# A nanobody against Steinernema eIF-4F 25 kDa subunit

Target, the eIF-4F 25 kDa subunit from Steinernema: MDMPPAFSPIEKRALAEDSFKPEDGEKLNMLGNTFVLWYLENERNREWKDCVKEIGAFESVQGCLAVYLAVKPPSNLAFGYDYMLFKEGVKPMWEDENNRNGGRWRVSIESRKNHSYIRTDSYWHDLMEAFVEGHFADSEDILGIVVNRRSKGDKISVWTRDASNEEATERVGKELKKLLGMPKSDKMAYFAHKMEAGQAEM

Starting binder, a 118-residue nanobody (VHH): EVQLVESGGGLVQPGGSLRLSCTASGMSFGFNRMGWYRQAPGNQRELAATILSMGAINYADSVKGRFTISRDKNTVYLQMNSLKPEDTAVYYCHLVRFIPGGPPTEYWGQGTQVTVSS

Here is the predicted structure of the unmutated complex.
């Protein structure tokens, strides 16, 4: 039986760490946290835990750029694949002890217009910068960000620690909406991880 | 196609100030580095200042403390204070785009003349 090769988000030309090196005398700009980038493979015949793969970790602006350059942009992921960027020590799954009582703001990107992939990549980039640099007022309670590549419209999410903290949740949502400059065709809603999808869109 | 539009050069007395700006049009998202290089007559083009999209800044030693680089998305600014005759040069806006899966691409402005004369 001839199996097609598995999709890989890794860019072979960008994998070498020496493809981005500080100039002589340049200091690393530390982020204050260590972050881990993961991806999810869309492999239907395997358990989900065997589909979640770690790509790389970073704790500096320079490290973030190196990891960013080592992977394809979200719009070049195969459908069904995810990127998940989480603080060190937090696994990118709701069952993790840090995520169990949390939730996520989910942005649904309208797919009926040409160039919706530009918004997917732009949202991911802008969210990544804000997340890793701690620009949200509630940065300590934002645990990760996720992009889902989907044929019916991509999703981008901000994962928060405590879904019951209504004030903090509202603040994150307002800041996210402002950060992304969303058109009305893109929708945003909050979901507690334990309460499944079904809450009204925002 | 990315285009860089520069402004703010001119003639100023020693000790004076100028503010340069450069807007990258035709560019969307992505990690990038913007900055300013300068070239005095008879010299090689040299770095003055750079700033990454994530805000990391690098200055040449000759301008530290006098020049301040900042940015707002795709527009970069260079505030030049306490200008000296040796700052006289053509200042070029520089953009490097970091694109996953390919080599970085770079773009240069047309340059703007800064003249500091006593």
């Amino acid at each position: 039986m001839d199996m097609p090769p598995a999709f890989s988000p890794i860019e072979k030309r960008a994998l070498a760490e020496d493809s981005f090196k500080p100039e002589d005398g340049e200091k690393l700009n530390m982020l204050g946290n260590t972050f881990v980038l993961w991806y999810l493979e869309n492999e239907r015949n395997r358990e989900w835990k065997d589909c979640v793969k770690e790509i790389g970790a970073f704790e500096s602006v320079q490290g973030c750029l190196a990891v960013y350059l080592a992977v394809k942009p979200p719009s070049n992921l195969a459908f069904g694949y995810d990127y998940m960027l989480f603080k060190e020590g937090v696994k990118p799954m709701w069952e993790d002890e840090n995520n169990r009582n949390g939730g996520r703001w989910r942005v649904s990107i309208e797919s009926r217009k040409n160039h919706s992939y530009i918004r997917t990549d732009s949202y991911w980039h802008d969210l990544m910068e804000a997340f890793v640099e701690g620009h949200f007022a509630d940065s300590e309670d934002i645990l990760g960000i996720v992009v889902n590549r989907r044929s019916k419209g991509d999703k981008i999410s901000v994962w928060t620690r405590d879904a019951s903290n209504e004030e903090a949740t509202e603040r994150v949502g307002k800041e996210l909406k402002k950060l992304l400059g969303m058109p009305k065709s893109d929708k945003m809603a909050y979901f507690a991880h334990k309460m499944e999808a079904g809450q009204a869109e925002m | 196609e990315v285009q860089l539009v520069e402004s703010g050069g001119g003639l100023v007395q020693p000790g004076g100030s100028l503010r340069l700006s450069c807007t990258a049009s035709g560019m969307s998202f992505g990690f990038n580095r913007m900055g300013w290089y300068r070239q005095a007559p008879g010299n090689q083009r040299e770095l003055a200042a750079t700033i990454l999209s994530m805000g990391a800044i690098n200055y040449a030693d000759s301008v530290k403390g006098r020049f301040t680089i900042s940015r707002d998305k795709n527009t970069v600014y260079l505030q030049m204070n306490s200008l000296k005759p040796e700052d006289t040069a053509v200042y070029y806006c520089h953009l490097v785009r970091f694109i996953p899966g390919g080599p970085p691409t770079e773009y240069w402005g047309q340059g703007t003349q800064v003249t500091v004369s006593s």

The site was a largely helical surface of the target, with V61, L65, Y68 and L69 forming a hydrophobic stretch beside H125 and the acidic E129 and E133. Target loops added N29 and P73. The starting binder met it through F29, G30 and F31 in CDR1, M54 and A56 in CDR2, and F98 and P100 in CDR3. Numbering is sequential along each chain, not by an antibody scheme.

All structures and binding effects here came from computation, not measurement. Each candidate carried one or more replacements and was compared with the template, the best design up to that point.

## The hydrophobic stretch around target L69

Introduced into the binder, A56S/P100V/P103Q gave a lower predicted affinity. In the template, A56 had rested against target N29, P100 had lain on target L69 and P73, and P103 had grazed target R13. The candidate could not be placed reliably, so its contacts were unknown. Removing prolines may have loosened CDR3, but no single replacement could be blamed.

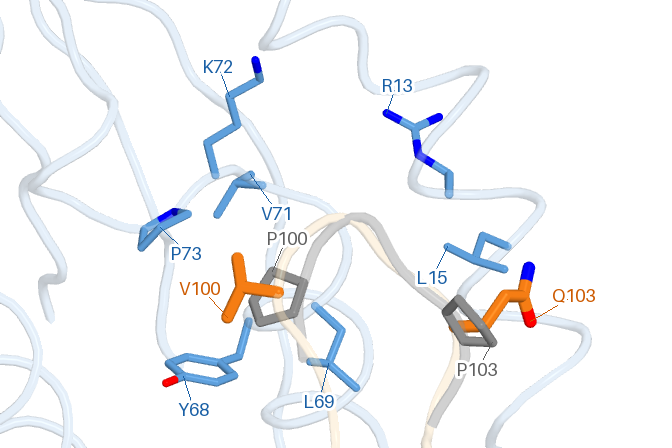
P100V and P103Q near target R13, L69 and P73, with old side chains in gray, new ones in orange and target residues in blue. Throughout, dashed lines are the polar contacts of just the one model drawn; a bond that most other predictions lack is treated as absent in the text.

With G30F/F31W/F98L on the binder, modelled affinity decreased relative to the template. Binder G30 had made a backbone hydrogen bond to target H125, F31 had nestled among target L65, Y68, H125, M128 and E129, and F98 had covered target L65 and L69. No dependable model of the complex emerged. The extra bulk in CDR1 may have crowded the helices, or the loss of the CDR3 ring may have mattered.

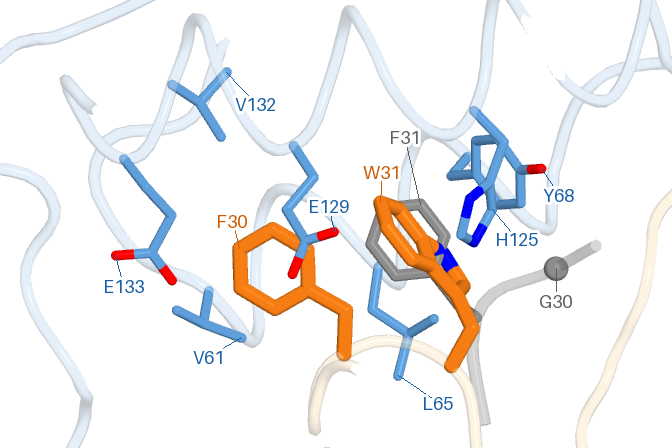
G30F and F31W beside target L65, Y68, H125 and E129.

F98Y/G101Q left the binder's predicted hold on the target tighter. Binder Y98 kept target L69 and reached S19 and F20 in place of L65. Where glycine had only skimmed the surface, Q101 made a backbone-to-backbone hydrogen bond with target L69, bonded to the backbone of A70, and lay along A70, V71 and K72. Binder R33 also gained salt bridges to target E23 and E26. Either replacement could have driven the gain, and the pair became the new template.

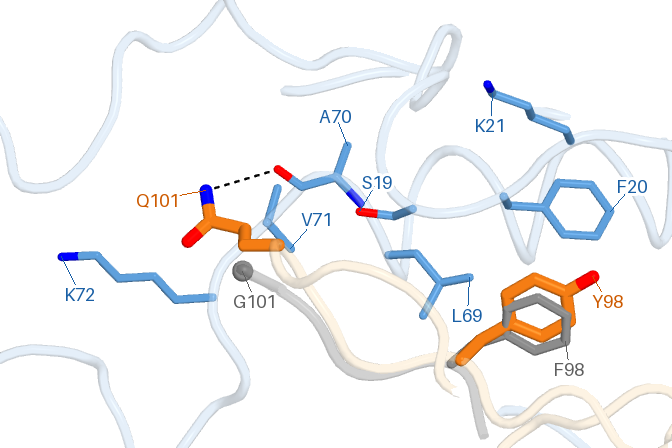
F98Y and G101Q with target S19, F20 and L69 to K72.

Variant P100I behaved, in the prediction, as a severely compromised binder. Proline had sat against target Y68 and L69, whereas the isoleucine variant had no trustworthy placement. Since both residues are hydrophobic, the likely problem was shape: a branched side chain may have fitted badly where a compact ring had been.

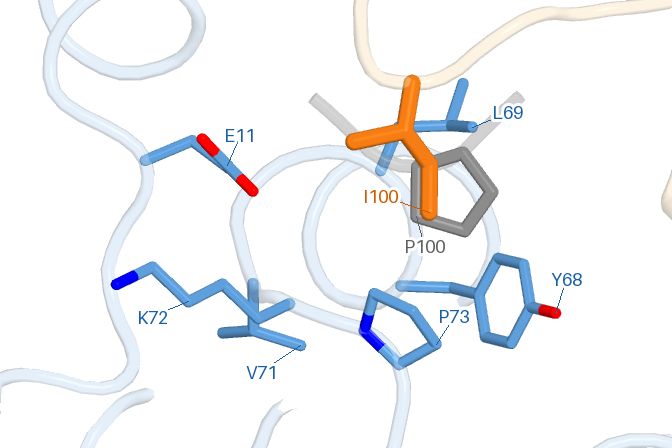
P100I beside target Y68, L69 and P73.

In mutant A56D/P100L, computed target binding was greatly diminished. Binder A56 had been at the fringe of target E26, N29 and Q62, and P100 against target Y68 and L69. The new contacts could not be established. Aspartate may have been repelled by target E26, and leucine may have shared isoleucine's difficulty, but the effects were not separated.

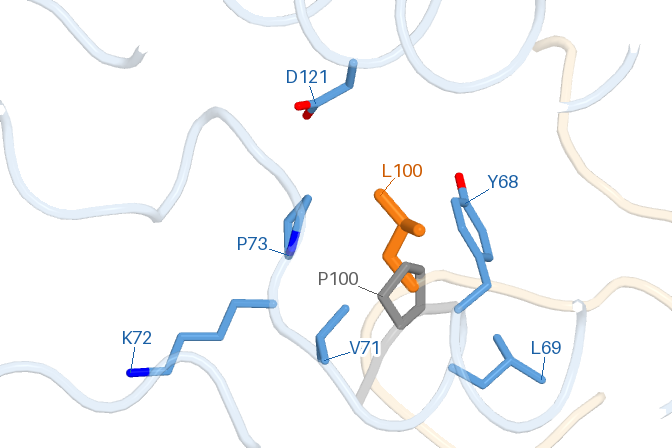
P100L near target Y68, L69, V71 and P73.

## CDR2 and the acidic edge

Introduced into the binder, G55L gave a greatly improved predicted affinity. Glycine had hardly reached target N29, but L55 bonded to it through its backbone and leaned on target E133. The surrounding loop resettled: binder L52 met target V61, S53 hydrogen-bonded to target E133, and M54 moved from target V61 and E129 to H135. Binder F29 lost its contact with target H125. The benefit probably came from reseating CDR2 as well as from leucine's added surface. L55 was carried forward.

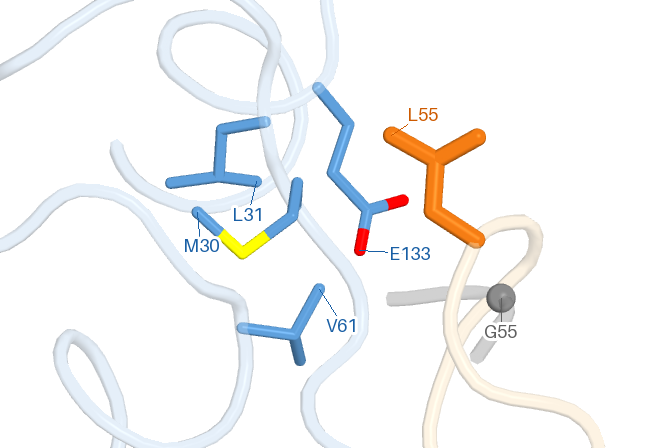
G55L near target M30, L31, V61 and E133, with the earlier binder overlaid on the new pose.

With I57E on the binder, predicted affinity decreased. Isoleucine had made no lasting contact, and glutamate only brushed target N29. Binder S53 and M54 gained contacts with target E129, and L55 with target V61, but L55 lost its backbone bond to target N29. A residue outside the interface thus seemed able to disturb its neighbours.

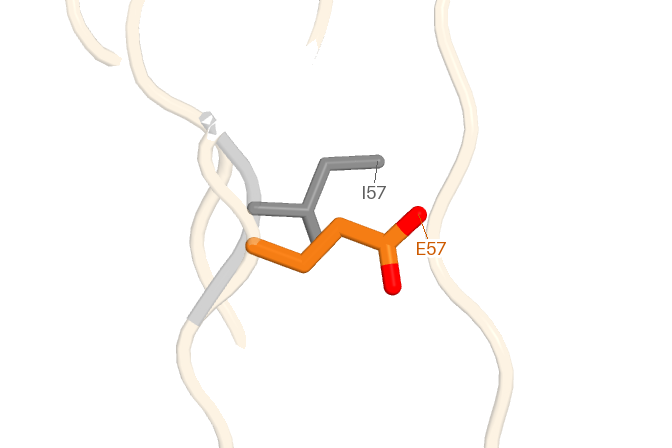
I57E, with no target residue close enough to be drawn.

R33K/S53R left the modelled hold on the target much looser. The charges looked well matched: binder K33 formed salt bridges with target E23 and E26, where arginine had held E26, and R53 traded serine's bond to target E133 for a salt bridge with E129. However, binder Q101 lost its backbone bond with target L69 and its contacts with V71 and K72. The new ion pairs may have come at the cost of seating CDR3.

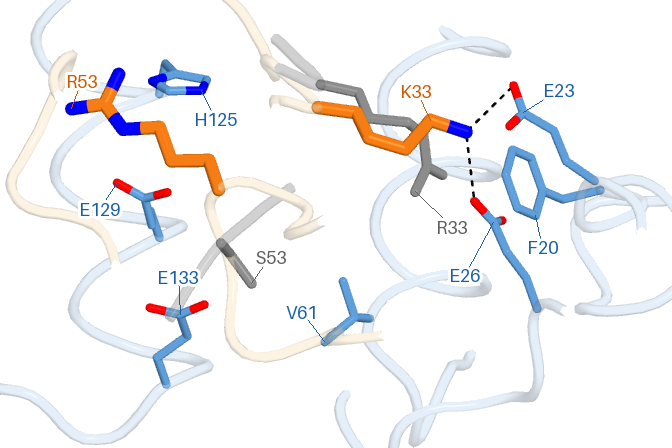
R33K and S53R among target E23, E26, E129 and E133.

Variant R33K/S53Y/Q101F behaved as a far weaker binder in the model. This time binder K33 held no target residue steadily. Y53 spread over target V61, E129 and E133 without serine's hydrogen bond. F101 touched target E11, V71 and K72 and made a backbone bond to R13, but lacked the one to L69. Binder L55 gained a backbone bond to target E133, while F31 left target H125. Added aromatic surface apparently did not repay the lost polar contacts.

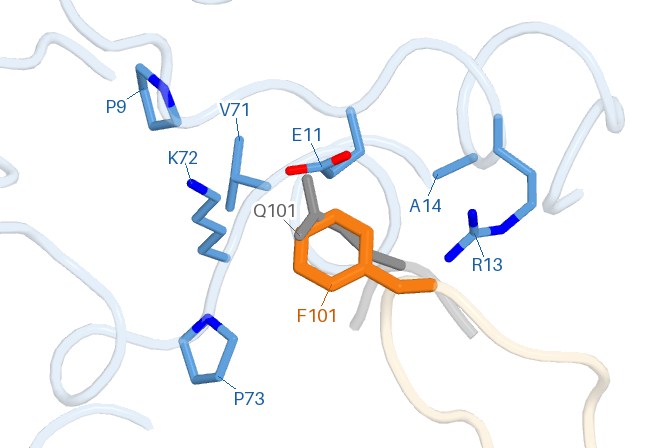
Q101F beside target E11, R13, V71 and K72.

In mutant R33S/A56V, expected target binding was diminished. Binder S33 gave up the salt bridge to target E26, while V56 touched the same target N29 and V61 as alanine had. Binder L55 took over L52's contact with target V61. The missing salt bridge was a plausible cause, though valine's extra bulk could also have contributed.

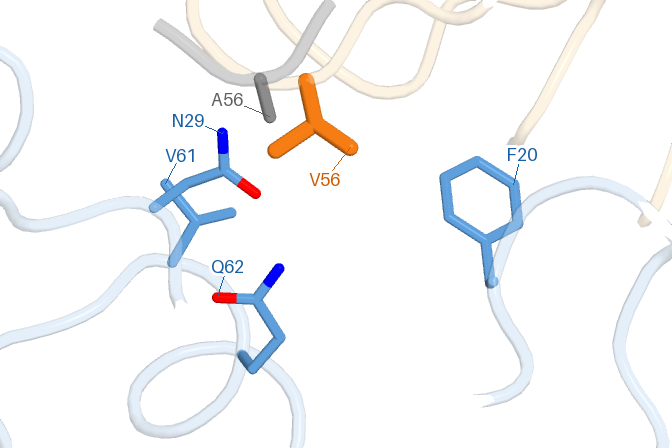
A56V near target F20, N29, V61 and Q62.

## Target Y68 and the flanks of the site

Introduced into the binder, P100H gave a predicted affinity that was about conserved. Histidine kept proline's contacts with target Y68 and P73, and added hydrogen bonds to Y68 itself and to the backbone of Y68 and V71. Binder Q101 also engaged target A70. A flat, polar ring seemed to fit where isoleucine had not, although the cost of shedding water may have offset its new bonds. The template stayed unchanged.

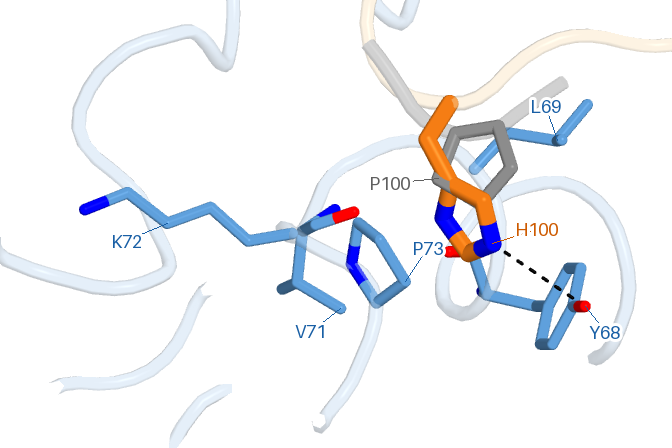
P100H with target Y68, V71 and P73.

With F29H/F31L on the binder, computed affinity fell below the template's. Binder F29 had lain against target I118, D121 and S122, whereas H29 hydrogen-bonded to target D126 instead. Binder L31 kept target L65, Y68 and H125 but no longer reached C64, and M54 lost target H135. Reduced hydrophobic coverage at either position could have accounted for the decline.

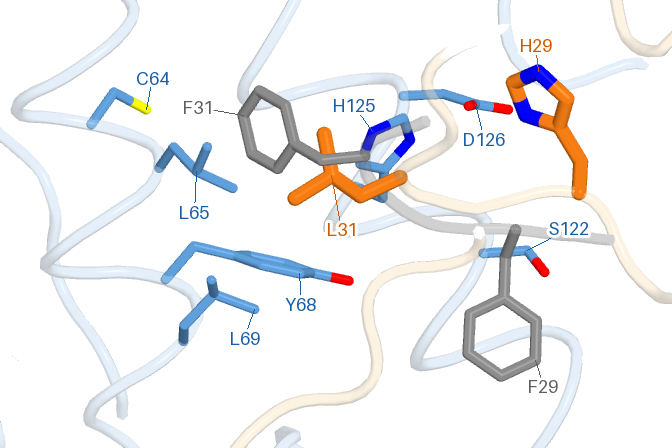
F29H and F31L near target C64, L65, Y68, S122, H125 and D126.

S53R alone left the predicted hold on the target far looser. Serine had hydrogen-bonded to target E133, and with arginine the complex could not be modelled with confidence. Together with the earlier arginine and tyrosine candidates, this suggested that binder position 53 had little room for a large side chain, even one complementary in charge to the nearby glutamates.

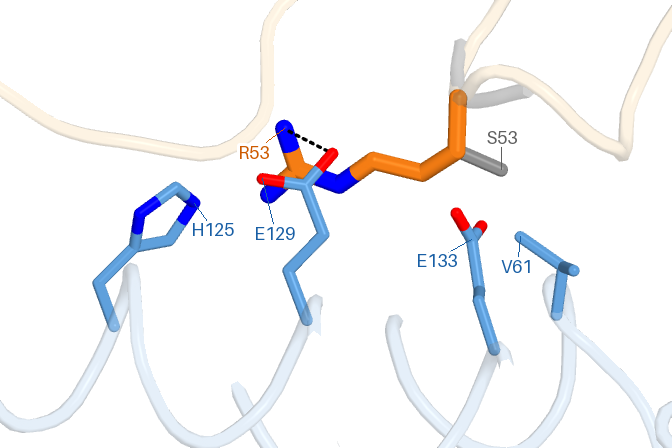
S53R near target V61, H125, E129 and E133.

Variant F31I behaved as a compromised binder in the prediction. Like leucine, isoleucine retained target L65, Y68 and H125 but fell short of C64. Binder F29 gained target H125 and P100 gained target L69, while M54 lost target H135 and Q101 lost target K72. As the only replacement, it suggested that phenylalanine filled this hollow better than a smaller aliphatic group.

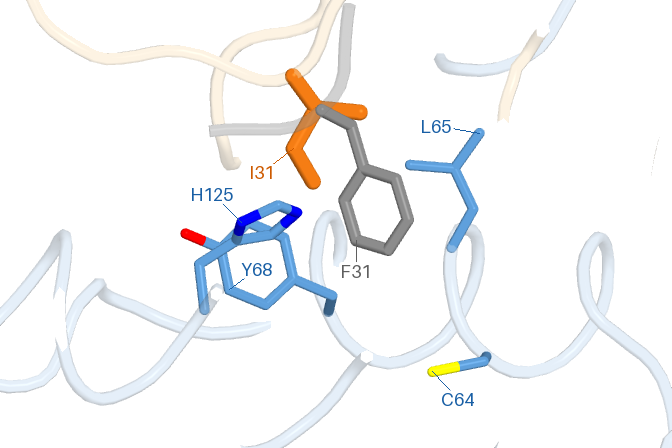
F31I among target C64, L65, Y68 and H125.

In mutant R33L/I57L/N58G, modelled target binding was sharply diminished. Of the original binder residues, only R33 had a steady contact, its salt bridge to target E26. Leucine could not supply that charge, and glycine may have made the end of CDR2 more flexible. Without a credible placement of the candidate, neither explanation could be checked.

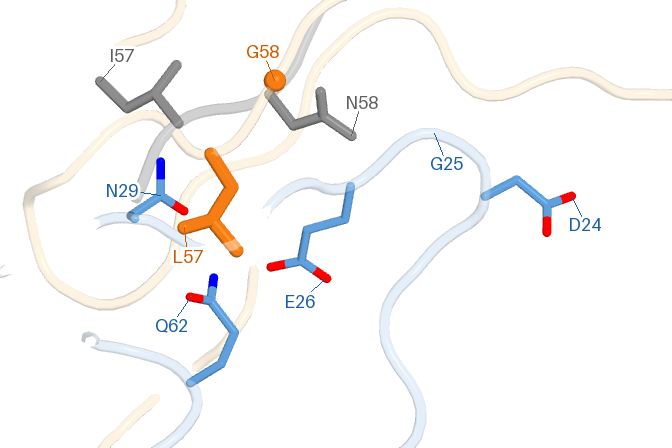
I57L and N58G near target D24, E26 and N29, with the variant overlaid on the template's pose.

## Loop backbones across the interface

Introduced into the binder, S53T/P100H/Q101G gave an improved predicted affinity. Binder T53 kept the hydrogen bond to target E133 and added close contact with V61, E129 and E133, plausibly helped by its methyl group. H100 repeated its bonds to target Y68 and V71. G101 gave up target V71 and K72, but kept the backbone bond with L69 and added one to R13. Binder M54 lost target H135. Since P100H alone had been neutral, the gain probably needed at least one of the other replacements. All three entered the template.

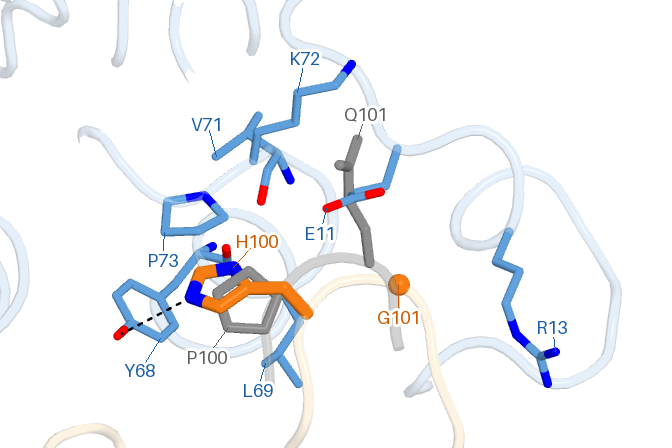
P100H and Q101G with target R13, Y68, L69, V71 and P73.

With G30N/G102W on the binder, predicted affinity decreased relative to this template. Binder N30 lost glycine's backbone bond to target H125 and only grazed Y68 and H125. W102, despite its size, had no more contact with target R13 than glycine had, and neighbouring G101 lost its backbone bond with target L69. Either glycine may have allowed a loop shape that larger residues disfavored.

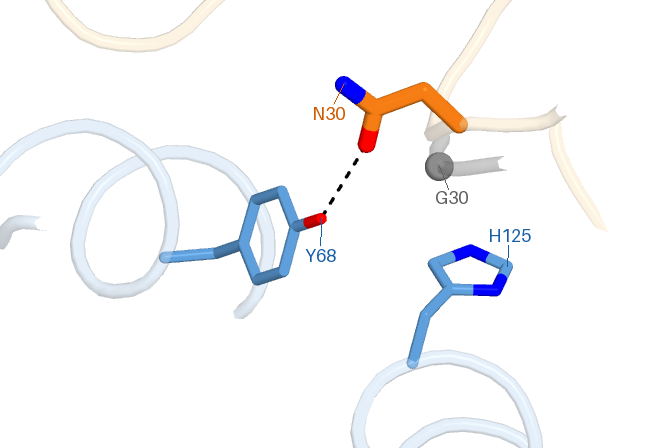
G30N beside target Y68 and H125.

L55P/G101P left the computed hold on the target much looser. Binder P55 lost the backbone bonds to target N29 and E133, and P101 lost those to target R13 and L69. Binder M54 settled onto target V61, C64 and E129, while L52 and T53 slipped off V61, and T53 off E129. Proline has no backbone NH to donate and restricts loop geometry, which probably harmed these backbone contacts.

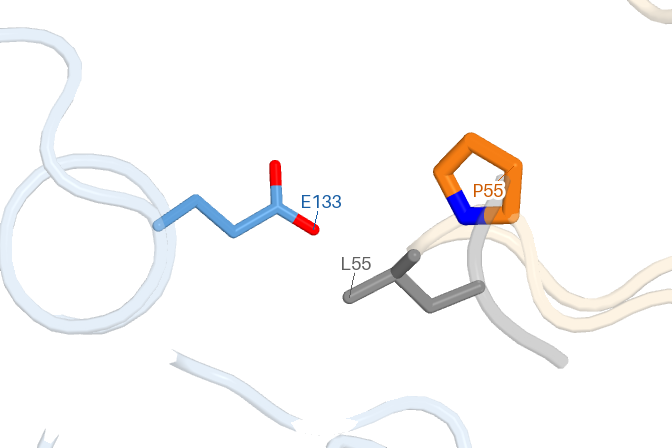
L55P near target E133, with the earlier binder overlaid on the new pose.

## What the target favors

The best design overall carried S53T/G55L/F98Y/P100H, with position 101 back at its original glycine. It was predicted to bind far better than the starting nanobody, and its interface was modelled with confidence.

Final binder: EVQLVESGGGLVQPGGSLRLSCTASGMSFGFNRMGWYRQAPGNQRELAATILTMLAINYADSVKGRFTISRDKNTVYLQMNSLKPEDTAVYYCHLVRYIHGGPPTEYWGQGTQVTVSS

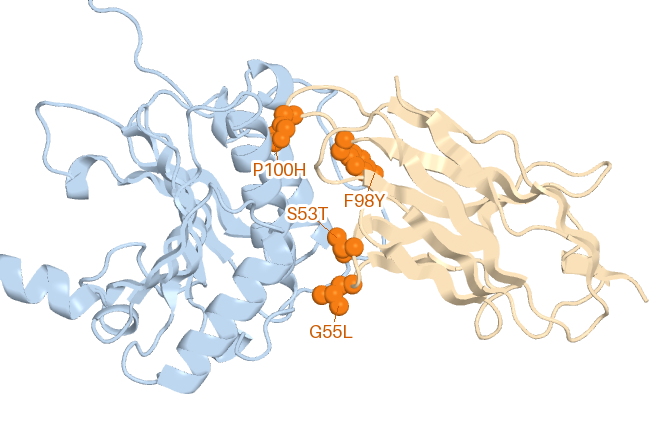
The final complex, with the target in pale blue, the binder in pale orange and side chains that differ from the start as orange spheres.

The predictions favored aromatic cover for the target's helices: binder F31 on target L65, Y68 and H125, F29 on target S122, and Y98 on target F20, L65 and L69. In CDR2 they favored a small hydroxyl side chain at 53 bonding to target E133, and leucine at 55, the largest gain traced to a single replacement, with its backbone bonded to target N29 and E133. Binder L52 and A56 completed the cover of target V61. Position 100 accepted proline or histidine against target Y68 and P73. Glycine at 30 offered its backbone to target H125, and glycine or glutamine at 101 did the same for target L69.

The predictions argued against isoleucine at binder positions 31 and 100, arginine at 53 and glutamate at 57. From combined replacements only, they also cautioned against prolines at 55 and 101, larger residues at 30 and 102, and replacing R33, although R33 was not among the final contacts. Overall, they favored snug side chains that preserved the loops' backbone hydrogen bonds over extra bulk or charge.